Researcher: The target is a BRCT domain-containing protein from Chloroflexota: MESSPSLMELAARRKKQFRILIAENTIYPLATITYHGPSPDLATKIIVGILPAVDQSPIIKEWSGEGIAEDVDSAREISFFVKQHGAERVITSEWVLSCSHVEGVDYPEGEECPQCPAWQGIKSS

The starting nanobody is: QVQLVESGGGMVQPGGSLRLSCAASGFTFSDYSMSWVRRAPGKGPEWVSTIGAFLDLTSYADSVKGRFTISRDNAKNTLYLQMNSLKPEDTALYYCTASKSMFGPTNLDRFDYWGQGTQVTVSS

Predicted starting complex, target first:
């Protein structure tokens, strides 16, 4: 009888599912594609990570812009980047996971972004 | 004008197979993520499967994983759904849909275009 999950609750579930998929992955090179923005339904940045093997640091590249999730030119660039690095598996977040501000750069590591109130309270497991 | 025309539905016995097709026109097919959504009698729409515009990314509802395979042929502007090991609960009207979300959905209102549907009936 309760209301449907809020958009923020759905985003938190998707973020947890994404983390589990990554942690359980055994196929490399792995490409990850994640969406970031001011709210769970508005992406302004896409981050692509290439993990060449387990326990290696990812190769990171970002694409930013209003409407980035629907930008065909960026999608083609992303596809080329993923293929150039020989990814054997691609995992996408399919939802906006977090704000566009970077933990440890734009705000202190281990804290929530003070610039993006819509995302505060989402970091729980 | 955008058109999505499904075909390949019919009646089969449990355990049988069907292959659905969706012919697309009126938009740049290769730039869109394509999905199958089904509606069982008396129920709302249920997402079945999606294939992305790029990187051949596929995803499936848990209820169909391992039994259904989505694919696309961009040269023919056609989306497919291979349905194996069919069960009575797969009985539904199956719709072809299109979305601009090229790697995956970013909001709940993600289906821009819809076909008329093709009926799949699984019964003894």

Modeller: Nothing here comes from an assay; all structures and effects on binding are computed predictions.

Researcher: Numbering each chain sequentially, what does the binder mutation L55->I do? This CDR2 leucine rests against target S79, V82, K83 and V90.

Modeller: The mutant is predicted to bind worse, so the starting design remains the reference. No reliable pose emerges. Isoleucine branches closer to the backbone than leucine, which may fit this patch poorly.

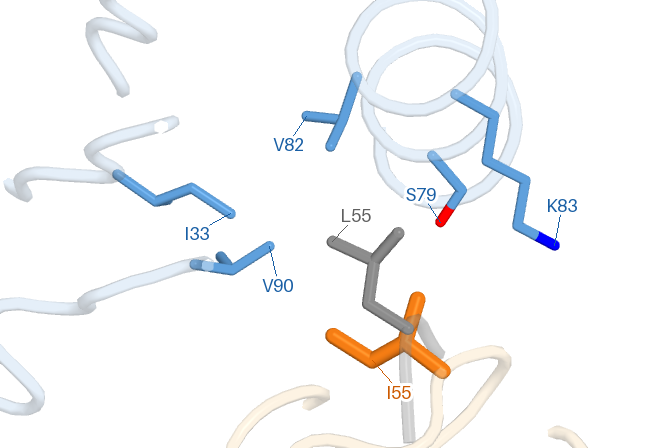
L55->I laid onto the earlier pose near target S79, V82, K83 and V90, with the old side chain gray, the new one orange and target residues blue. Only one of the repeated predictions is pictured each time, with dashes for its possible hydrogen bonds; the discussion ignores those that don't recur across predictions.

Researcher: What about M102->Y in CDR3, where methionine touches target E70, D71, V72 and A75?

Modeller: Predicted affinity increases, and this mutant becomes the reference. Tyrosine keeps those contacts except D71. Elsewhere, binder F54 gains target V72 and S79, and the backbone of binder F103 hydrogen-bonds to target Y35. The rigid ring may help seat the neighbouring residues.

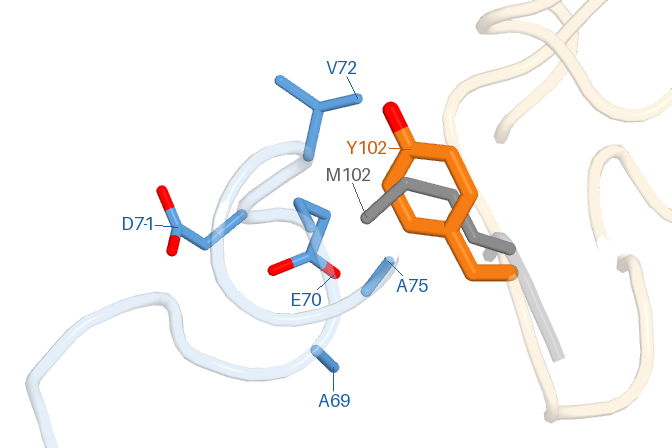
M102->Y beside target E70, D71, V72 and A75.

Researcher: Binder K100 only grazes target A69 and E70. How does K100->N fare?

Modeller: It is predicted to bind worse, and lysine stays. Asparagine grazes the same residues, but the pose shifts: binder R110 forms a salt bridge with target E70, while binder D31 loses target V72. Removing a positive charge near the acidic E70 may contribute.

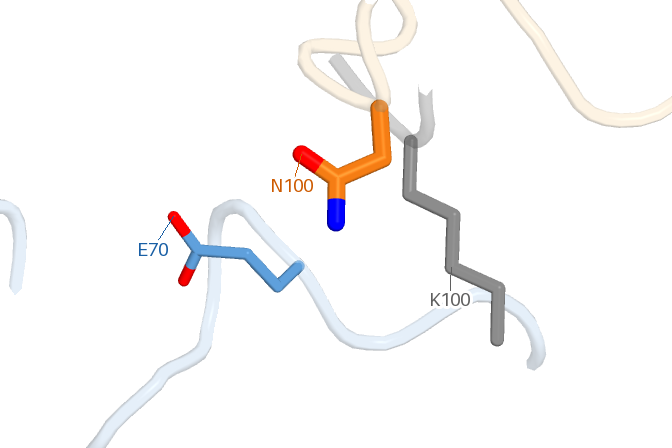
K100->N beside target E70.

Researcher: And F54->H? That CDR2 phenylalanine lies against V72, A75, R76 and S79 on a target helix.

Modeller: Predicted affinity decreases sharply, so the reference stands. Histidine retains only A75, and binder D31 loses both target V72 and its salt bridge to R76. Binder Y102 gains target A69 and a hydrogen bond to the E70 backbone. The smaller, more polar histidine probably covers the helix less well.

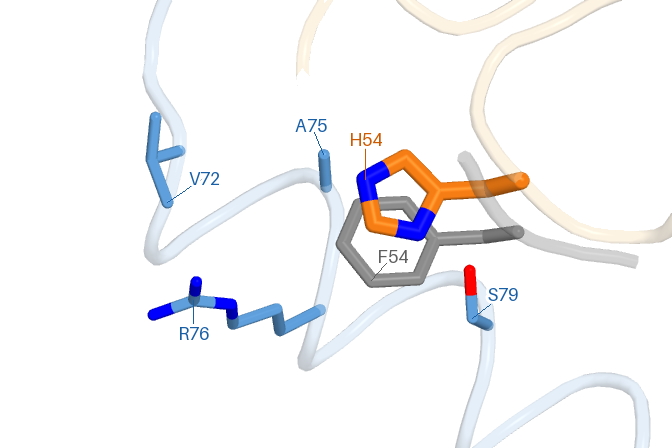
F54->H with target V72, A75, R76 and S79.

Researcher: Binder F103 contacts target I33, Y35, A75 and I78, and its backbone hydrogen-bonds to Y35 and T92. What happens with F103->W?

Modeller: The mutant is predicted to bind far worse and is dropped. It cannot be placed with confidence, so its contacts are unknown. Tryptophan may be too bulky for this hydrophobic site.

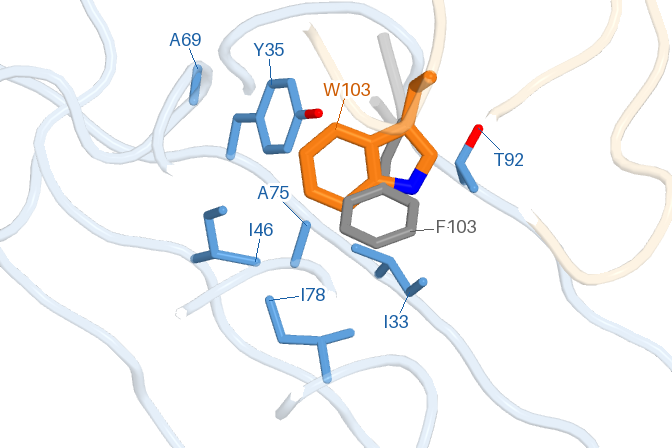
F103->W laid onto the earlier pose among target I33, Y35, A75, I78 and T92.

Researcher: What does F103->V do at that same site?

Modeller: Here too, predicted affinity decreases greatly, and phenylalanine stays. Again there is no dependable pose. Valine is hydrophobic, but probably too short to span the surface that the ring covers.

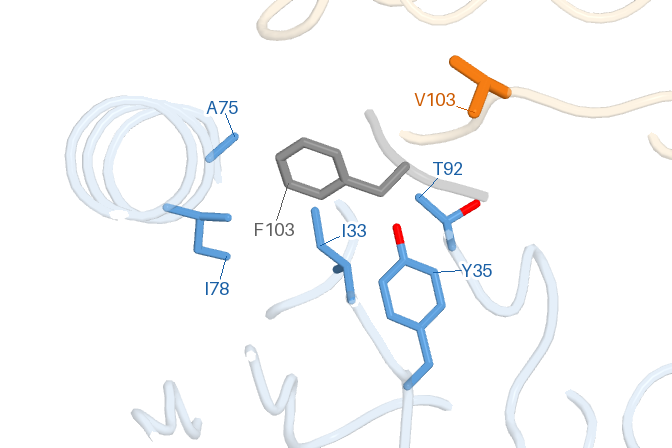
F103->V laid onto the earlier pose among target I33, Y35, A75, I78 and T92.

Researcher: Binder P105 sits against target E94. What about P105->A?

Modeller: Predicted affinity is essentially unchanged, and the reference keeps proline. Alanine makes a backbone-to-backbone hydrogen bond with E94, which may offset losing the ring's packing and rigidity.

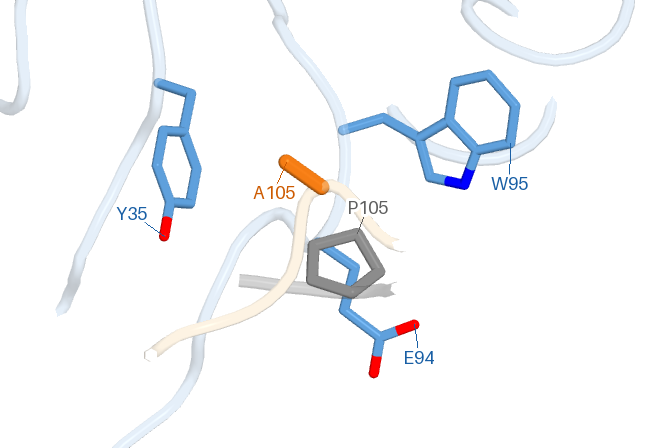
P105->A near target Y35, E94 and W95, with the old binder laid onto the new pose.

Researcher: In the reference, binder T106 makes no lasting contact with the target. What comes of T106->K?

Modeller: This mutant is predicted to bind better and becomes the reference. Lysine has no lasting contact either, but binder P105 gains target Y35 and V96, and binder N107 hydrogen-bonds to the backbone of target P40. Binder F103 loses its backbone bond to target T92. The benefit seems indirect, perhaps through the shape of CDR3.

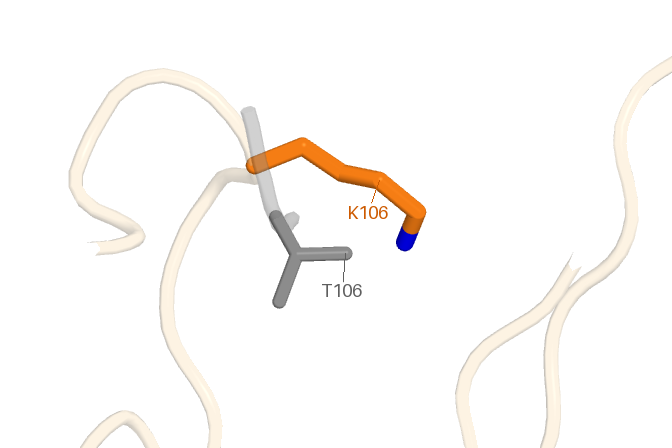
T106->K, with no target residue close enough to draw.

Researcher: How about L108->V, where the binder's leucine meets target Y35, D41 and V96?

Modeller: Predicted affinity decreases, so leucine is retained. Valine has no persistent target contact, and the contacts just gained by binder P105 and N107 disappear. Leucine's extra reach probably holds this stretch of loop against the target.

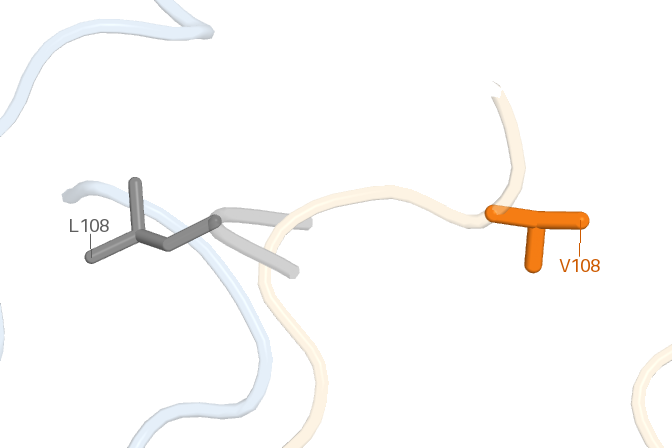
L108->V, with the old binder laid onto the new pose and no target residue close enough to draw.

Researcher: Binder K100 now rests against target E70. What does K100->N do in this background?

Modeller: It is again predicted to bind worse and is set aside. Asparagine still touches E70, so the contacts alone don't explain it. A preference for positive charge here would fit both results.

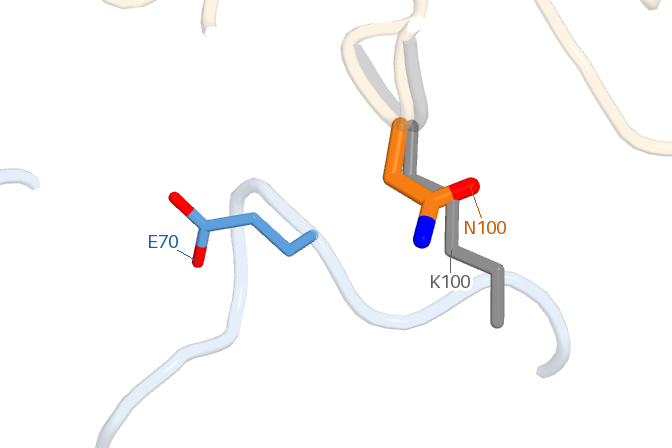
K100->N next to target E70.

Researcher: And F54->E, replacing the binder's ring over target V72, A75, R76 and S79?

Modeller: There is a large decrease in predicted affinity, and F54 stays. Glutamate merely brushes R76 and S79. Binder D31 loses target V72, binder P105 loses target V96, and binder N107 loses a hydrogen bond to target D41. Despite the positive R76 nearby, this position appears to need a broad nonpolar face, as histidine also suggests.

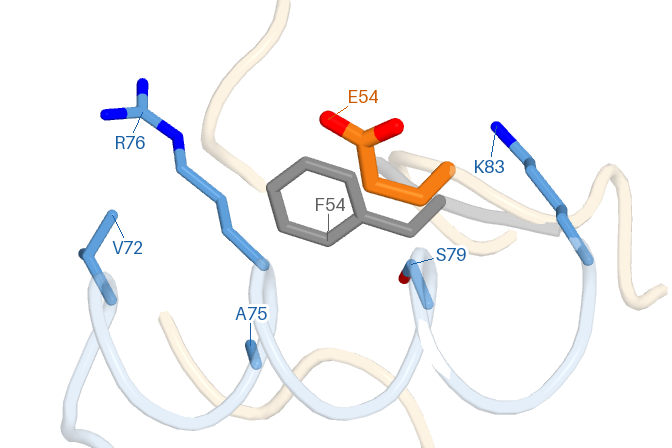
F54->E with target V72, A75, R76, S79 and K83.

Researcher: Binder Y102 touches target E70, V72 and A75. What follows from the reversion Y102->M?

Modeller: The mutant is predicted to bind far worse, so tyrosine remains. Methionine touches the same residues, yet the pose moves. Binder F54 loses target V72 and S79, and binder F103 loses its backbone bond to target Y35. These are the contacts that arrive with tyrosine, which supports a role in positioning its neighbours.

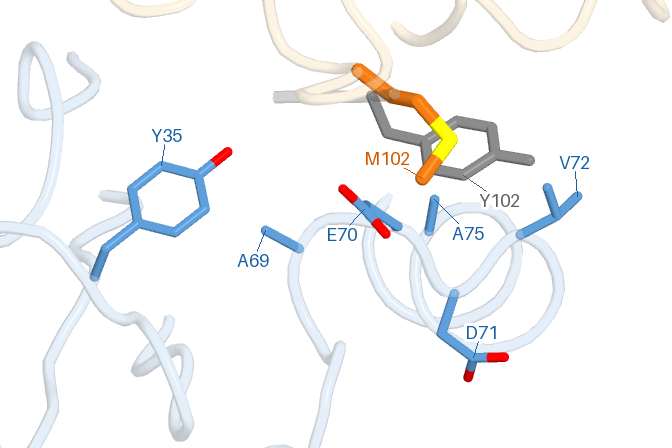
Y102->M near target Y35, E70, V72 and A75.

Researcher: What about S101->N? The binder's serine only skims target A69.

Modeller: Predicted affinity increases, making this the new reference. Asparagine lightly touches target Y35 as well as A69, but such faint contacts don't clearly account for the gain.

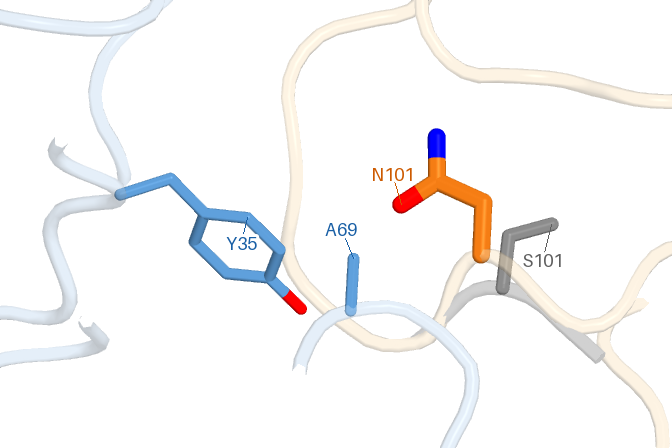
S101->N beside target Y35 and A69.

Researcher: Binder F103 still lies among target I33, Y35, A75 and I78, with its backbone bonded to Y35. How does F103->M fare?

Modeller: It is predicted to bind much worse, and the reference holds. Methionine keeps only A75 and I78. Binder K100 loses target E70, binder Y102 trades target A75 for a backbone bond with A69, and binder N107 gains target W95. Taken with tryptophan and valine, this suggests that the site suits the size and shape of a phenyl ring.

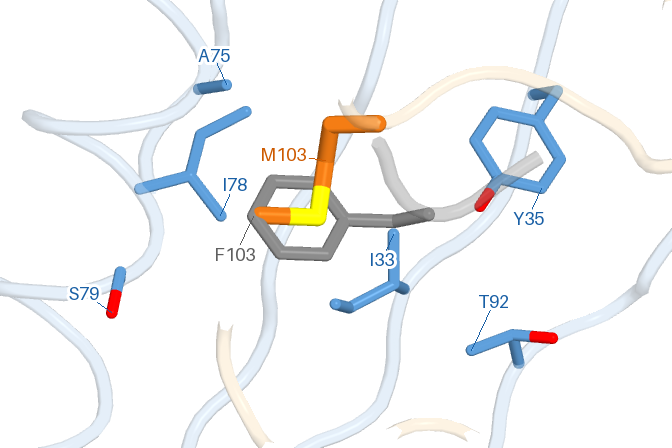
F103->M among target I33, Y35, A75 and I78.

Researcher: With N101 in the binder, what does Y102->M do? Tyrosine still contacts target E70, V72 and A75.

Modeller: Predicted affinity decreases, and tyrosine is kept. Methionine now holds only A75, while binder K100 picks up target V72 and binder R110 picks up target E70. The flexible chain again seems a poorer support than the ring.

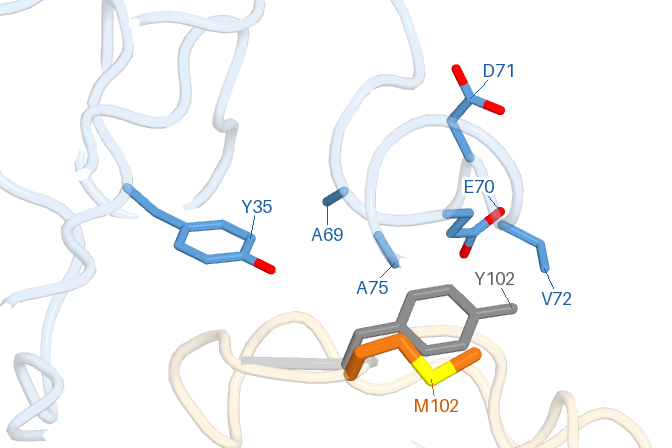
Y102->M alongside target A69, E70, D71, V72 and A75.

Researcher: Which design comes out best overall?

Modeller: The one carrying M102->Y, T106->K and S101->N. It is predicted to bind far better than the start, with moderate confidence in its modelled interface. Its sequence is: QVQLVESGGGMVQPGGSLRLSCAASGFTFSDYSMSWVRRAPGKGPEWVSTIGAFLDLTSYADSVKGRFTISRDNAKNTLYLQMNSLKPEDTALYYCTASKNYFGPKNLDRFDYWGQGTQVTVSS

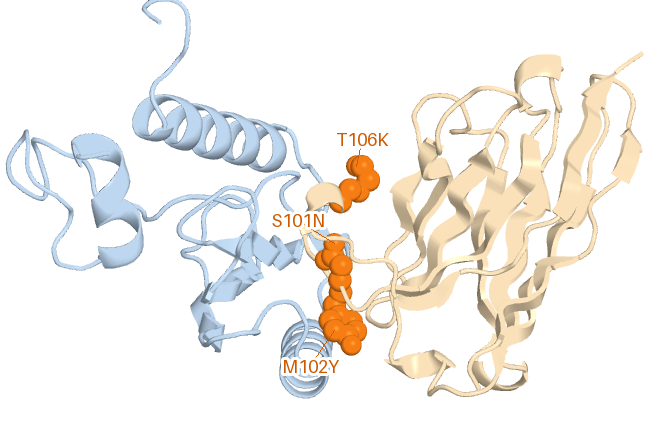
The final complex, with the target pale blue, the binder pale orange and side chains that differ from the start as orange spheres.

Researcher: What does this target want from a binder?

Modeller: The predictions favor aromatic rings around the target helix containing A75. On the binder, that means F54 across target V72 to S79, Y102 beside target E70 and V72, and F103 against target I33, Y35 and I78. They also favor leucine at binder 55, by target V82, and at 108, by target Y35 and V96, along with lysine at 100 near target E70.

Binder D31 adds a salt bridge to target R76, and binder G104 and N107 add hydrogen bonds, though no mutation probes them. Binder N101 and K106 are favored despite little direct contact, and position 105 tolerates alanine in the background tried.

The predictions argue against histidine or glutamate at 54, tryptophan, valine or methionine at 103, methionine at 102, asparagine at 100, and beta-branched replacements for the leucines at 55 and 108.